A glutamate on one of the target's helices sits among a cluster of the starting antibody's aromatic side chains, with an arginine and a tryptophan nearby on the target surface. The target is a bacterial thioesterase-like protein, and the binder is an antibody Fv.

Target sequence: MSAGIAAPFDAYRDRVRAEWIDHNGHMNMGYYLVVFDWATDEFWRWIGLDDAHRRARRVTTFCLEAHVTYHREVREGDPLRFRTRLLAHDEKRVHFFHEMVHAEQAYLAATNEVLSLHVSQETRRGAPMAPEVLARLARIQAAHDALPRPAQVGRTMGLGAGPTTR

Starting heavy and light chains: VH: EVQLQESGPSLVKPSQTLSLTCSVTGDSITKNFWNWIRKFPGNKLEYMGYISYNGKTNYNPSLKSRISITRDTSKNQYYLQLNSVTTEDTATYYCARWNMLPMFDYWGQGTTLTVSS VL: DVLMTQTPLSLPVSLGDQASISCRSSQSYGESAPRLHLEWYLQKPGQSPKLLIYKASSLFSGVPDRFSGSGSGTDFTLKISRVEAEDLGVYYCFQSYERSYTFGAGTKLELK

Predicted complex (target, then binder):
Amino acid sequence: MSAGIAAPFDAYRDRVRAEWIDHNGHMNMGYYLVVFDWATDEFWRWIGLDDAHRRARRVTTFCLEAHVTYHREVREGDPLRFRTRLLAHDEKRVHFFHEMVHAEQAYLAATNEVLSLHVSQETRRGAPMAPEVLARLARIQAAHDALPRPAQVGRTMGLGAGPTTR
Amino acid sequence: EVQLQESGPSLVKPSQTLSLTCSVTGDSITKNFWNWIRKFPGNKLEYMGYISYNGKTNYNPSLKSRISITRDTSKNQYYLQLNSVTTEDTATYYCARWNMLPMFDYWGQGTTLTVSS
Amino acid sequence: DVLMTQTPLSLPVSLGDQASISCRSSQSYGESAPRLHLEWYLQKPGQSPKLLIYKASSLFSGVPDRFSGSGSGTDFTLKISRVEAEDLGVYYCFQSYERSYTFGAGTKLELK
């Protein structure tokens, strides 16, 4: 039943805003994380973990780990397209991967690999996601398992021999 | 406890330059974005522009020929200058902090400025 | 310029009523980005504007949960489940998706 599920999820679009650019004309490194967090919010909404659900169930999500790679700069006004794929999940955790892509020139600007935990606001501890969310994650997982594994996933930092992609 | 306070004249004649000061306490103007917003008679709000943490300005295009926003980091103040005012510039002027997320989380109390002969 | 049309401009209520205020953008961007750059502010009589909702649906710290926001694309809504006296004033939507950044014309929430 993966028919009609976007693979990857690609509904979030934005433009590089004046506020994101430092006076050297480069996108501020911290703003990459802010914008990727917005891509995460859109992904949560898409899987059924929107603000209404969170309030009704008294739940939230915590980011446990985020790993960003920077490939090619973007400039003020550049159109951006985000692609998000589900890498893995269990009852409480979601492992996913974002790509920030220049929407017209089609180059990869940056990536963000994320591990998140579903949390009960009442206990402040990890808690299973609702059955309807888990069912949707299972369908998404089946559709996204067909995608090639991104080269950036699981990469460790180091002074290895491989240069970054341009 | 971030606080913003507008100051300046309450009356300006047409064709003159409007000049206002925003004094900031509880935060440094070398962080975040520092805005001017005005409310016309009839409750319409107009976004005017900002000066950012690094001194970059961004202005409402409709005001671009007349507006200047500057700052003095040693006084922790930023300033609005609006040239060639008309009676249509009569408004309550607010300064406001736009944080890095962004949202207007702190506002001054506003200062009413009248343009009349 | 993006025009933000608010309806109604005046909303008379009794305390305890449900209230709903609409904000519509003159341009459709079809994407999630307009939602992420949409906020709601309340200006009570004699006070400065105060933030209620950011990213269209996220409540700012200290805002009661009787407030909610929704919408995407061009159409956004603020709702109050049970109006209290402290909720009276003028509500504004604000977009910072497109230059020039713009407020809606305001909706005055007032007692009948």

Numbering runs sequentially along each chain rather than by an antibody scheme. All structures are computed, and each swap's effect is inferred from a prediction of the interface, not measured. Each mutant is built on and compared with the reference, the best design so far.

## Mutant 1

Q: Should I worry about what heavy N54A and heavy P102M do to binding?

A: No, binding is predicted to improve, and this becomes the reference. In CDR-H3, proline rests against target W38, while the longer, flexible methionine also reaches target R17 and E19. Heavy position 54, in CDR-H2, only grazes the target either way, and light Y97 loses a backbone hydrogen bond to target R17. Methionine's reach is a plausible cause, but neither swap is tested alone.

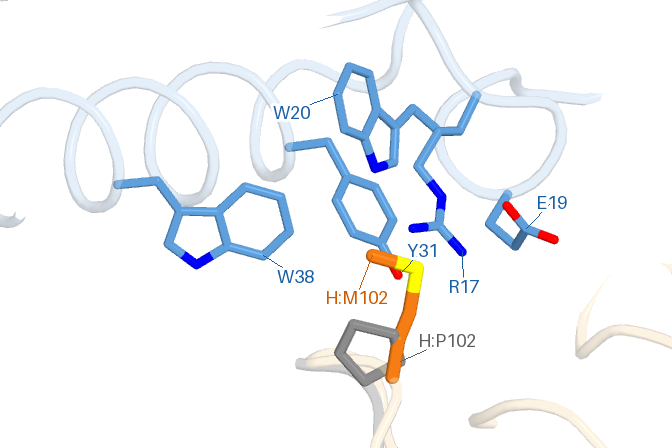
Heavy P102M near target R17, E19 and W38, with the old side chain gray, the new one orange and target residues blue. In every panel, a dashed line is a polar contact in that particular model; the text goes by what most predictions agree on, which may be fewer bonds.

## Mutant 2

Q: With light S32V and light K55H, would the binder lose grip?

A: No, its predicted grip stays about the same, so the reference stands. In CDR-L1, valine gives up serine's hydrogen bond to the target A11 backbone, stays against target Y12 and adds contact with target E42. In CDR-L2, histidine trades lysine's salt bridge with target D41 for packing against target W38. New packing may offset the lost polar bonds.

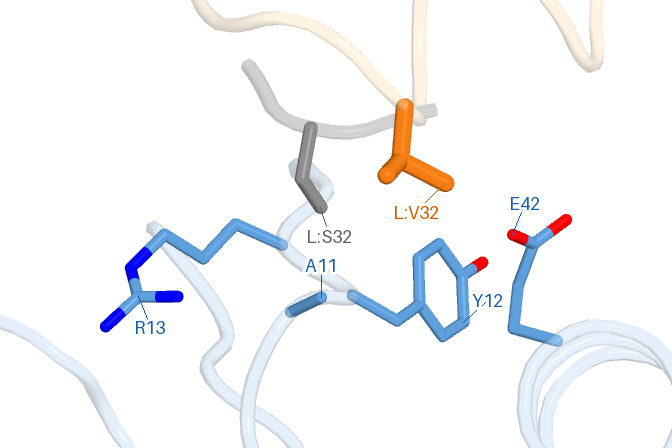
Light S32V beside target A11, Y12 and E42.

## Mutant 3

Q: Is light Y101F positive, negative or null for affinity?

A: Most likely null, by prediction, and it is not kept. This CDR-L3 tyrosine hydrogen-bonds to target R17 and E19. Without the hydroxyl, the ring only brushes them. Those bonds appear dispensable, perhaps because both charged residues have other partners.

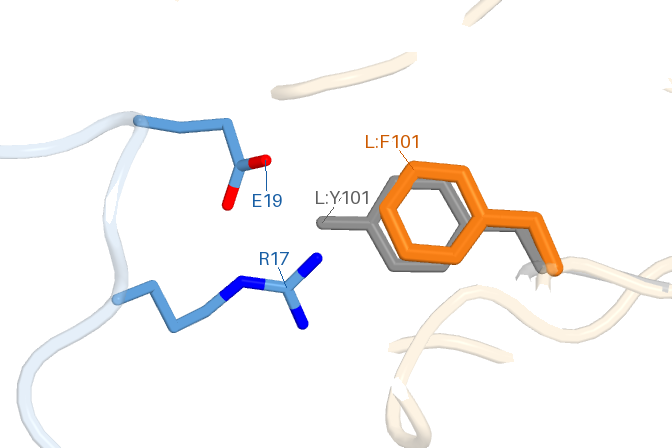
Light Y101F beside target R17 and E19.

## Mutant 4

Q: Does light S96D bind less or more avidly than the reference?

A: Less avidly, the prediction says, so serine stays. At this CDR-L3 position, aspartate keeps the backbone hydrogen bond to target R17 and replaces serine's side-chain bond with a salt bridge and packing. Light E98 also gains a salt bridge with target R15. These contacts don't explain the decline, though pulling a charge out of water can cost more than pairing it repays.

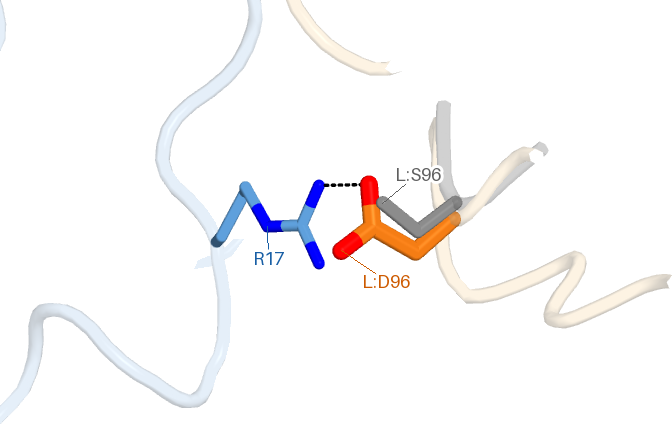
Light S96D beside target R17.

## Mutant 5

Q: Plainly, does heavy F33Y help or harm binding?

A: It is predicted to harm it and is dropped. The CDR-H1 ring lies against target E19 in both versions, and the added hydroxyl bonds to the E19 backbone and target Y31. The contacts leave the loss unexplained, but show that extra hydrogen bonds do not guarantee improvement.

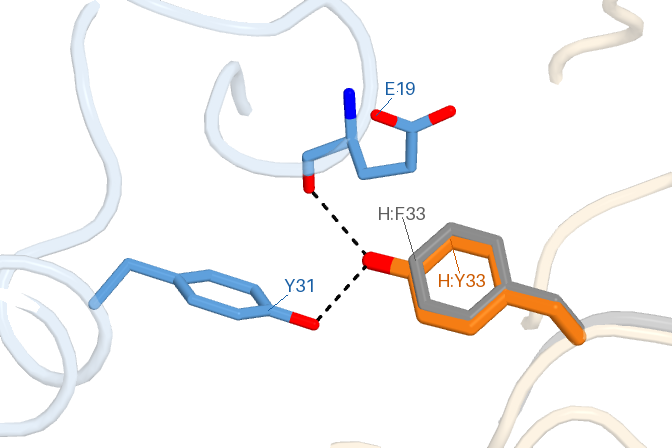
Heavy F33Y beside target E19 and Y31.

## Mutant 6

Q: Would the binder do better or worse after light H37Y?

A: Better, as modelled, making this the new reference. Histidine in CDR-L1 hydrogen-bonds to target D14 and R17 and sits against R17 and W38. Tyrosine gives up the R17 bond, keeps the D14 bond and packs against all three. Light Y97 regains its backbone bond to target R17, while heavy M102 loses contact with that arginine. The larger ring probably fills this spot more fully.

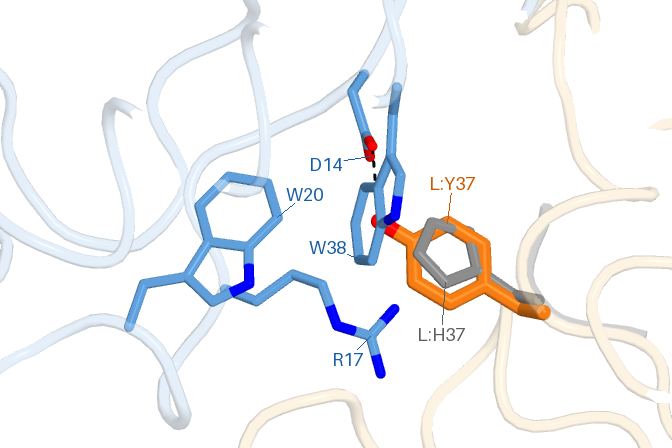
Light H37Y among target D14, R17 and W38.

## Mutant 7

Q: Are heavy Y53L and light R35Y cause for concern?

A: Yes, binding is predicted to worsen greatly, and neither is kept. In CDR-H2, leucine cannot make tyrosine's hydrogen bonds to the backbone of target E19 and I21. In CDR-L1, tyrosine removes arginine's like-charge clash with target R45 but reduces a salt bridge with target E42 to a hydrogen bond and packing. Heavy Y50 also loses its bond to target E19, and heavy L101 and M102 lose contact with target V34 and E19, respectively. Either swap could contribute.

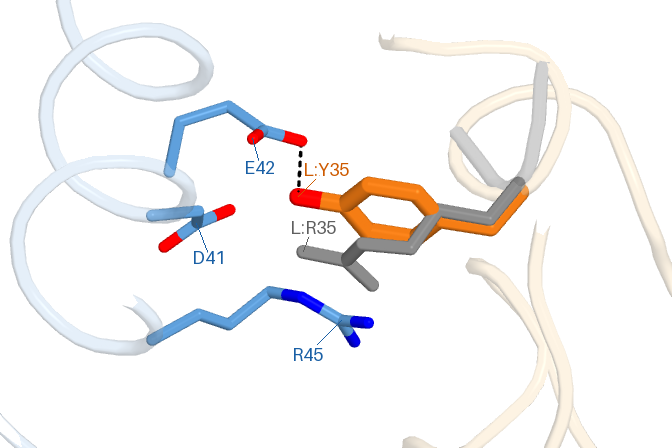
Light R35Y beside target D41, E42 and R45.

## Mutant 8

Q: Would heavy Y53D loosen the binder's hold?

A: Yes, the predicted hold loosens, so tyrosine stays. Aspartate, like leucine before it, makes no lasting contact, and the bonds to the backbone of target E19 and I21 disappear. Polarity alone seems insufficient, as the ring probably supplies the reach that places the hydroxyl.

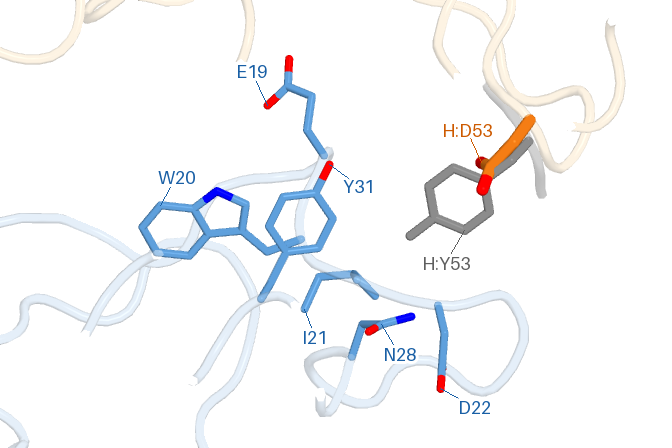
Heavy Y53D near target E19 and I21.

## Mutant 9

Q: How does heavy K31R rate for affinity: positive, negative or null?

A: Null is the expectation, and the reference is unchanged. Neither residue at this CDR-H1 position engages the target consistently, and the charge is conserved. Small packing shifts elsewhere make little apparent difference.

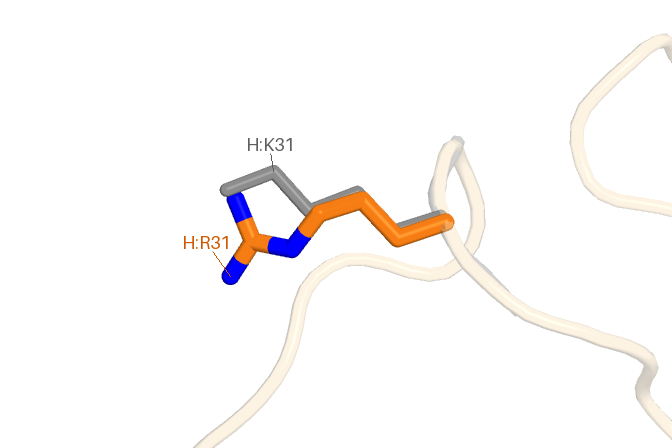
Heavy K31R, with no target residue close enough to draw.

## Mutant 10

Q: Is light Y97F a more or less avid binder than the reference?

A: About equally avid in the model, and it is not adopted. The CDR-L3 backbone bond to target R17 fades to a glancing contact, while heavy M102 settles against that arginine. Neither that bond nor the hydroxyl seems essential.

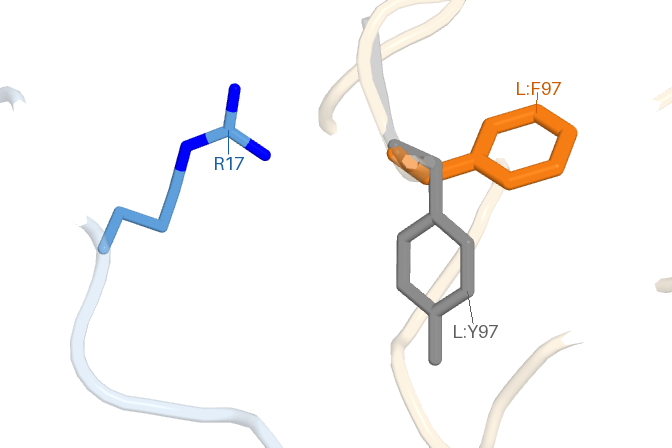
Light Y97F beside target R17.

## Mutant 11

Q: Do heavy Y50N and light E98Y help or harm?

A: They do large harm to predicted binding and are discarded. In CDR-H2, tyrosine both lies against target E19 and hydrogen-bonds to it, whereas the shorter asparagine hardly reaches it. Light position 98, in CDR-L3, has no stable contact either way. New contacts, including heavy Y53 with target N28, fail to compensate. Heavy Y50N is the likelier cause, though the pair cannot prove it.

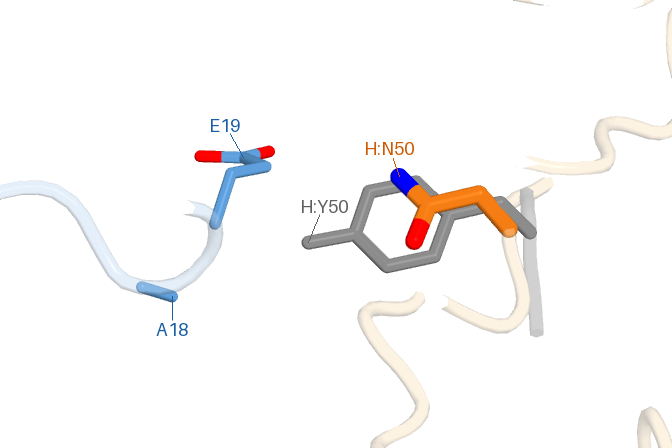
Heavy Y50N beside target A18 and E19.

## Mutant 12

Q: Is binding better or worse after heavy M102S, light Y97F and light R99K?

A: Far worse, according to the prediction, so the reference holds. Little serine gives up methionine's packing against target E19 and W38. Light F97 again loses the backbone bond to target R17, while light K99 in CDR-L3 gains a salt bridge with target E76. Heavy Y50 and M100 lose their bonds to target E19 and Y31, respectively. Since light Y97F alone changes little, suspicion falls on the lost methionine, although that swap is not isolated.

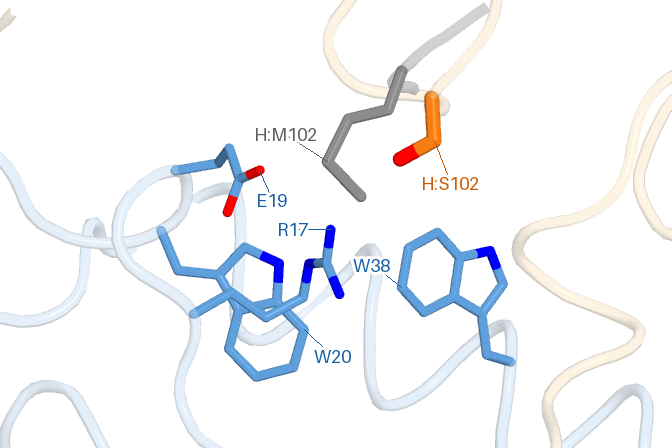
Heavy M102S near target R17, E19 and W38.

## Mutant 13

Q: Need I worry about light S58G, Y97I and E98T together?

A: Yes, binding is predicted to weaken, and all are left behind. Glycine in CDR-L2 lacks the hydroxyl for serine's hydrogen bond to target D51. Light I97 merely skims target R17, and light position 98 stays out of steady contact. Lost bonds or altered loop shape could be responsible.

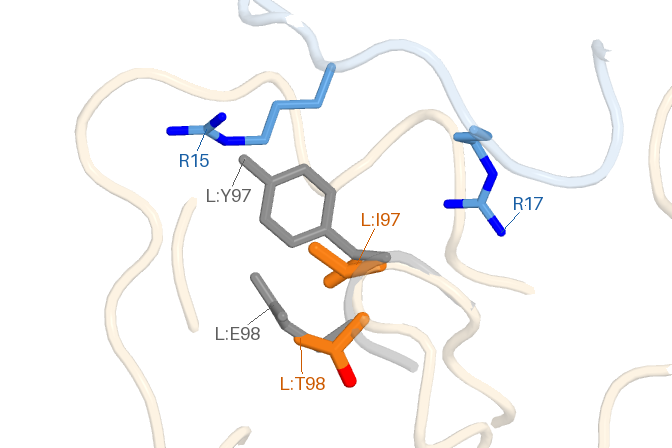
Light Y97I and E98T near target R15 and R17.

## Mutant 14

Q: Would light L36N, L38F and R99K cost the binder any grip?

A: No, its predicted grip tightens, and all three enter the reference. In CDR-L1, leucine packs against target Y12 and W38, whereas asparagine keeps the W38 contact and hydrogen-bonds to Y12. Light positions 38 and 99 have no steady target contact before or after. Light S32 gains contact with target E42, and light S58 loses its bond to target D51. The new Y12 bond may help, but so might indirect effects of the other swaps.

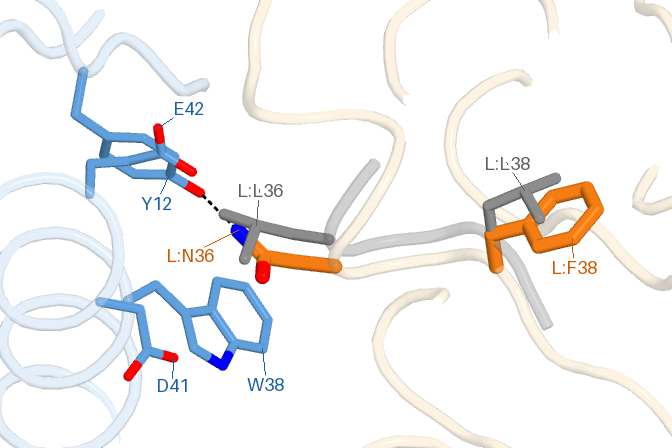
Light L36N and L38F near target Y12, W38, D41 and E42.

## Mutant 15

Q: Would you call light A33K positive, negative or null for affinity?

A: Negative, most likely, in the prediction, so alanine remains. It fits against target Y12 and D14 from CDR-L1. Lysine keeps the Y12 contact but trades D14 for target E42, without forming a salt bridge, and light N36 loses its bond to Y12. The long side chain may unsettle the loop.

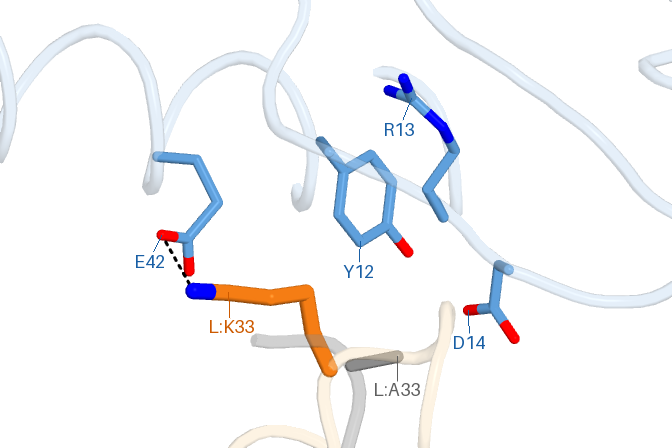
Light A33K among target Y12, D14 and E42.

## Mutant 16

Q: Does heavy Y50G bind less or more avidly than the reference?

A: Far less avidly, as computed, and it is set aside. Glycine removes both the ring and the hydrogen bond at target E19. Heavy W98 also loses contact with E19, and heavy M100 loses its backbone bond to target Y31. New packing elsewhere does not make up for this. The lone swap supports the earlier suspicion that this tyrosine anchors the interface.

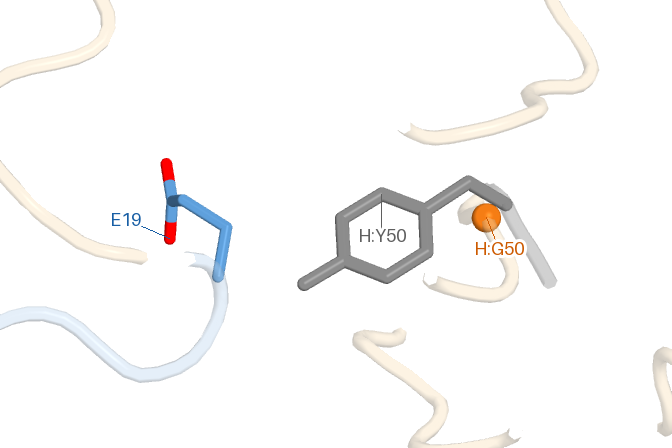
Heavy Y50G near target E19.

## Mutant 17

Q: Do light S32A, N36Q and S57N help or harm binding?

A: They are expected to harm it and are not kept. Alanine loses serine's contact with target E42. The longer glutamine still meets target W38 but misses the bond to target Y12. In CDR-L2, asparagine touches target D51 without serine's hydrogen bond. Heavy K56 also loses its salt bridge with target E76. Several losses coincide, so no single swap can be blamed.

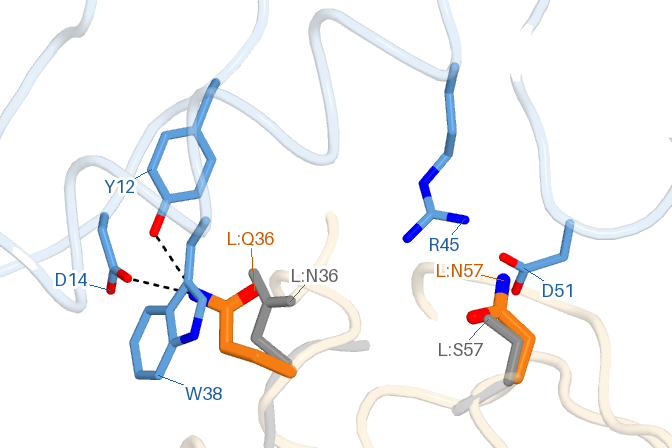
Light N36Q and S57N near target Y12, W38 and D51.

## What the target wants

The best design is mutant 14, predicted to bind far better than the start, with a confidently modelled interface. It carries heavy N54A and P102M, and light L36N, H37Y, L38F and R99K.

Final sequences: VH: EVQLQESGPSLVKPSQTLSLTCSVTGDSITKNFWNWIRKFPGNKLEYMGYISYAGKTNYNPSLKSRISITRDTSKNQYYLQLNSVTTEDTATYYCARWNMLMMFDYWGQGTTLTVSS VL: DVLMTQTPLSLPVSLGDQASISCRSSQSYGESAPRNYFEWYLQKPGQSPKLLIYKASSLFSGVPDRFSGSGSGTDFTLKISRVEAEDLGVYYCFQSYEKSYTFGAGTKLELK

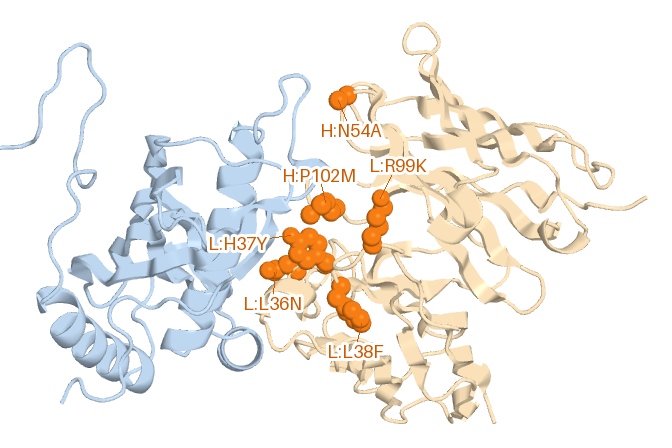
The whole final complex, with the target pale blue, the binder pale orange and side chains that differ from the start as orange spheres.

The predictions favor an aromatic surround for target E19: tyrosine at heavy 50, phenylalanine at heavy 33, and tyrosine at heavy 53 to reach the nearby backbone. Heavy W98 also packs there but is untested. They favor tyrosine at light 37 against target D14, R17 and W38, with a small alanine at light 33 beside target Y12. On evidence from combined swaps, they also favor a long hydrophobic side chain at heavy 102, spanning target E19 and W38, and a short amide at light 36 bonding to target Y12.

The hydroxyls of light Y97 and Y101 appear optional. The predictions argue against shrinking heavy 50, 53 or 102, adding a hydroxyl at heavy 33, or placing aspartate at light 96 or lysine at light 33, even where an opposite charge lies nearby.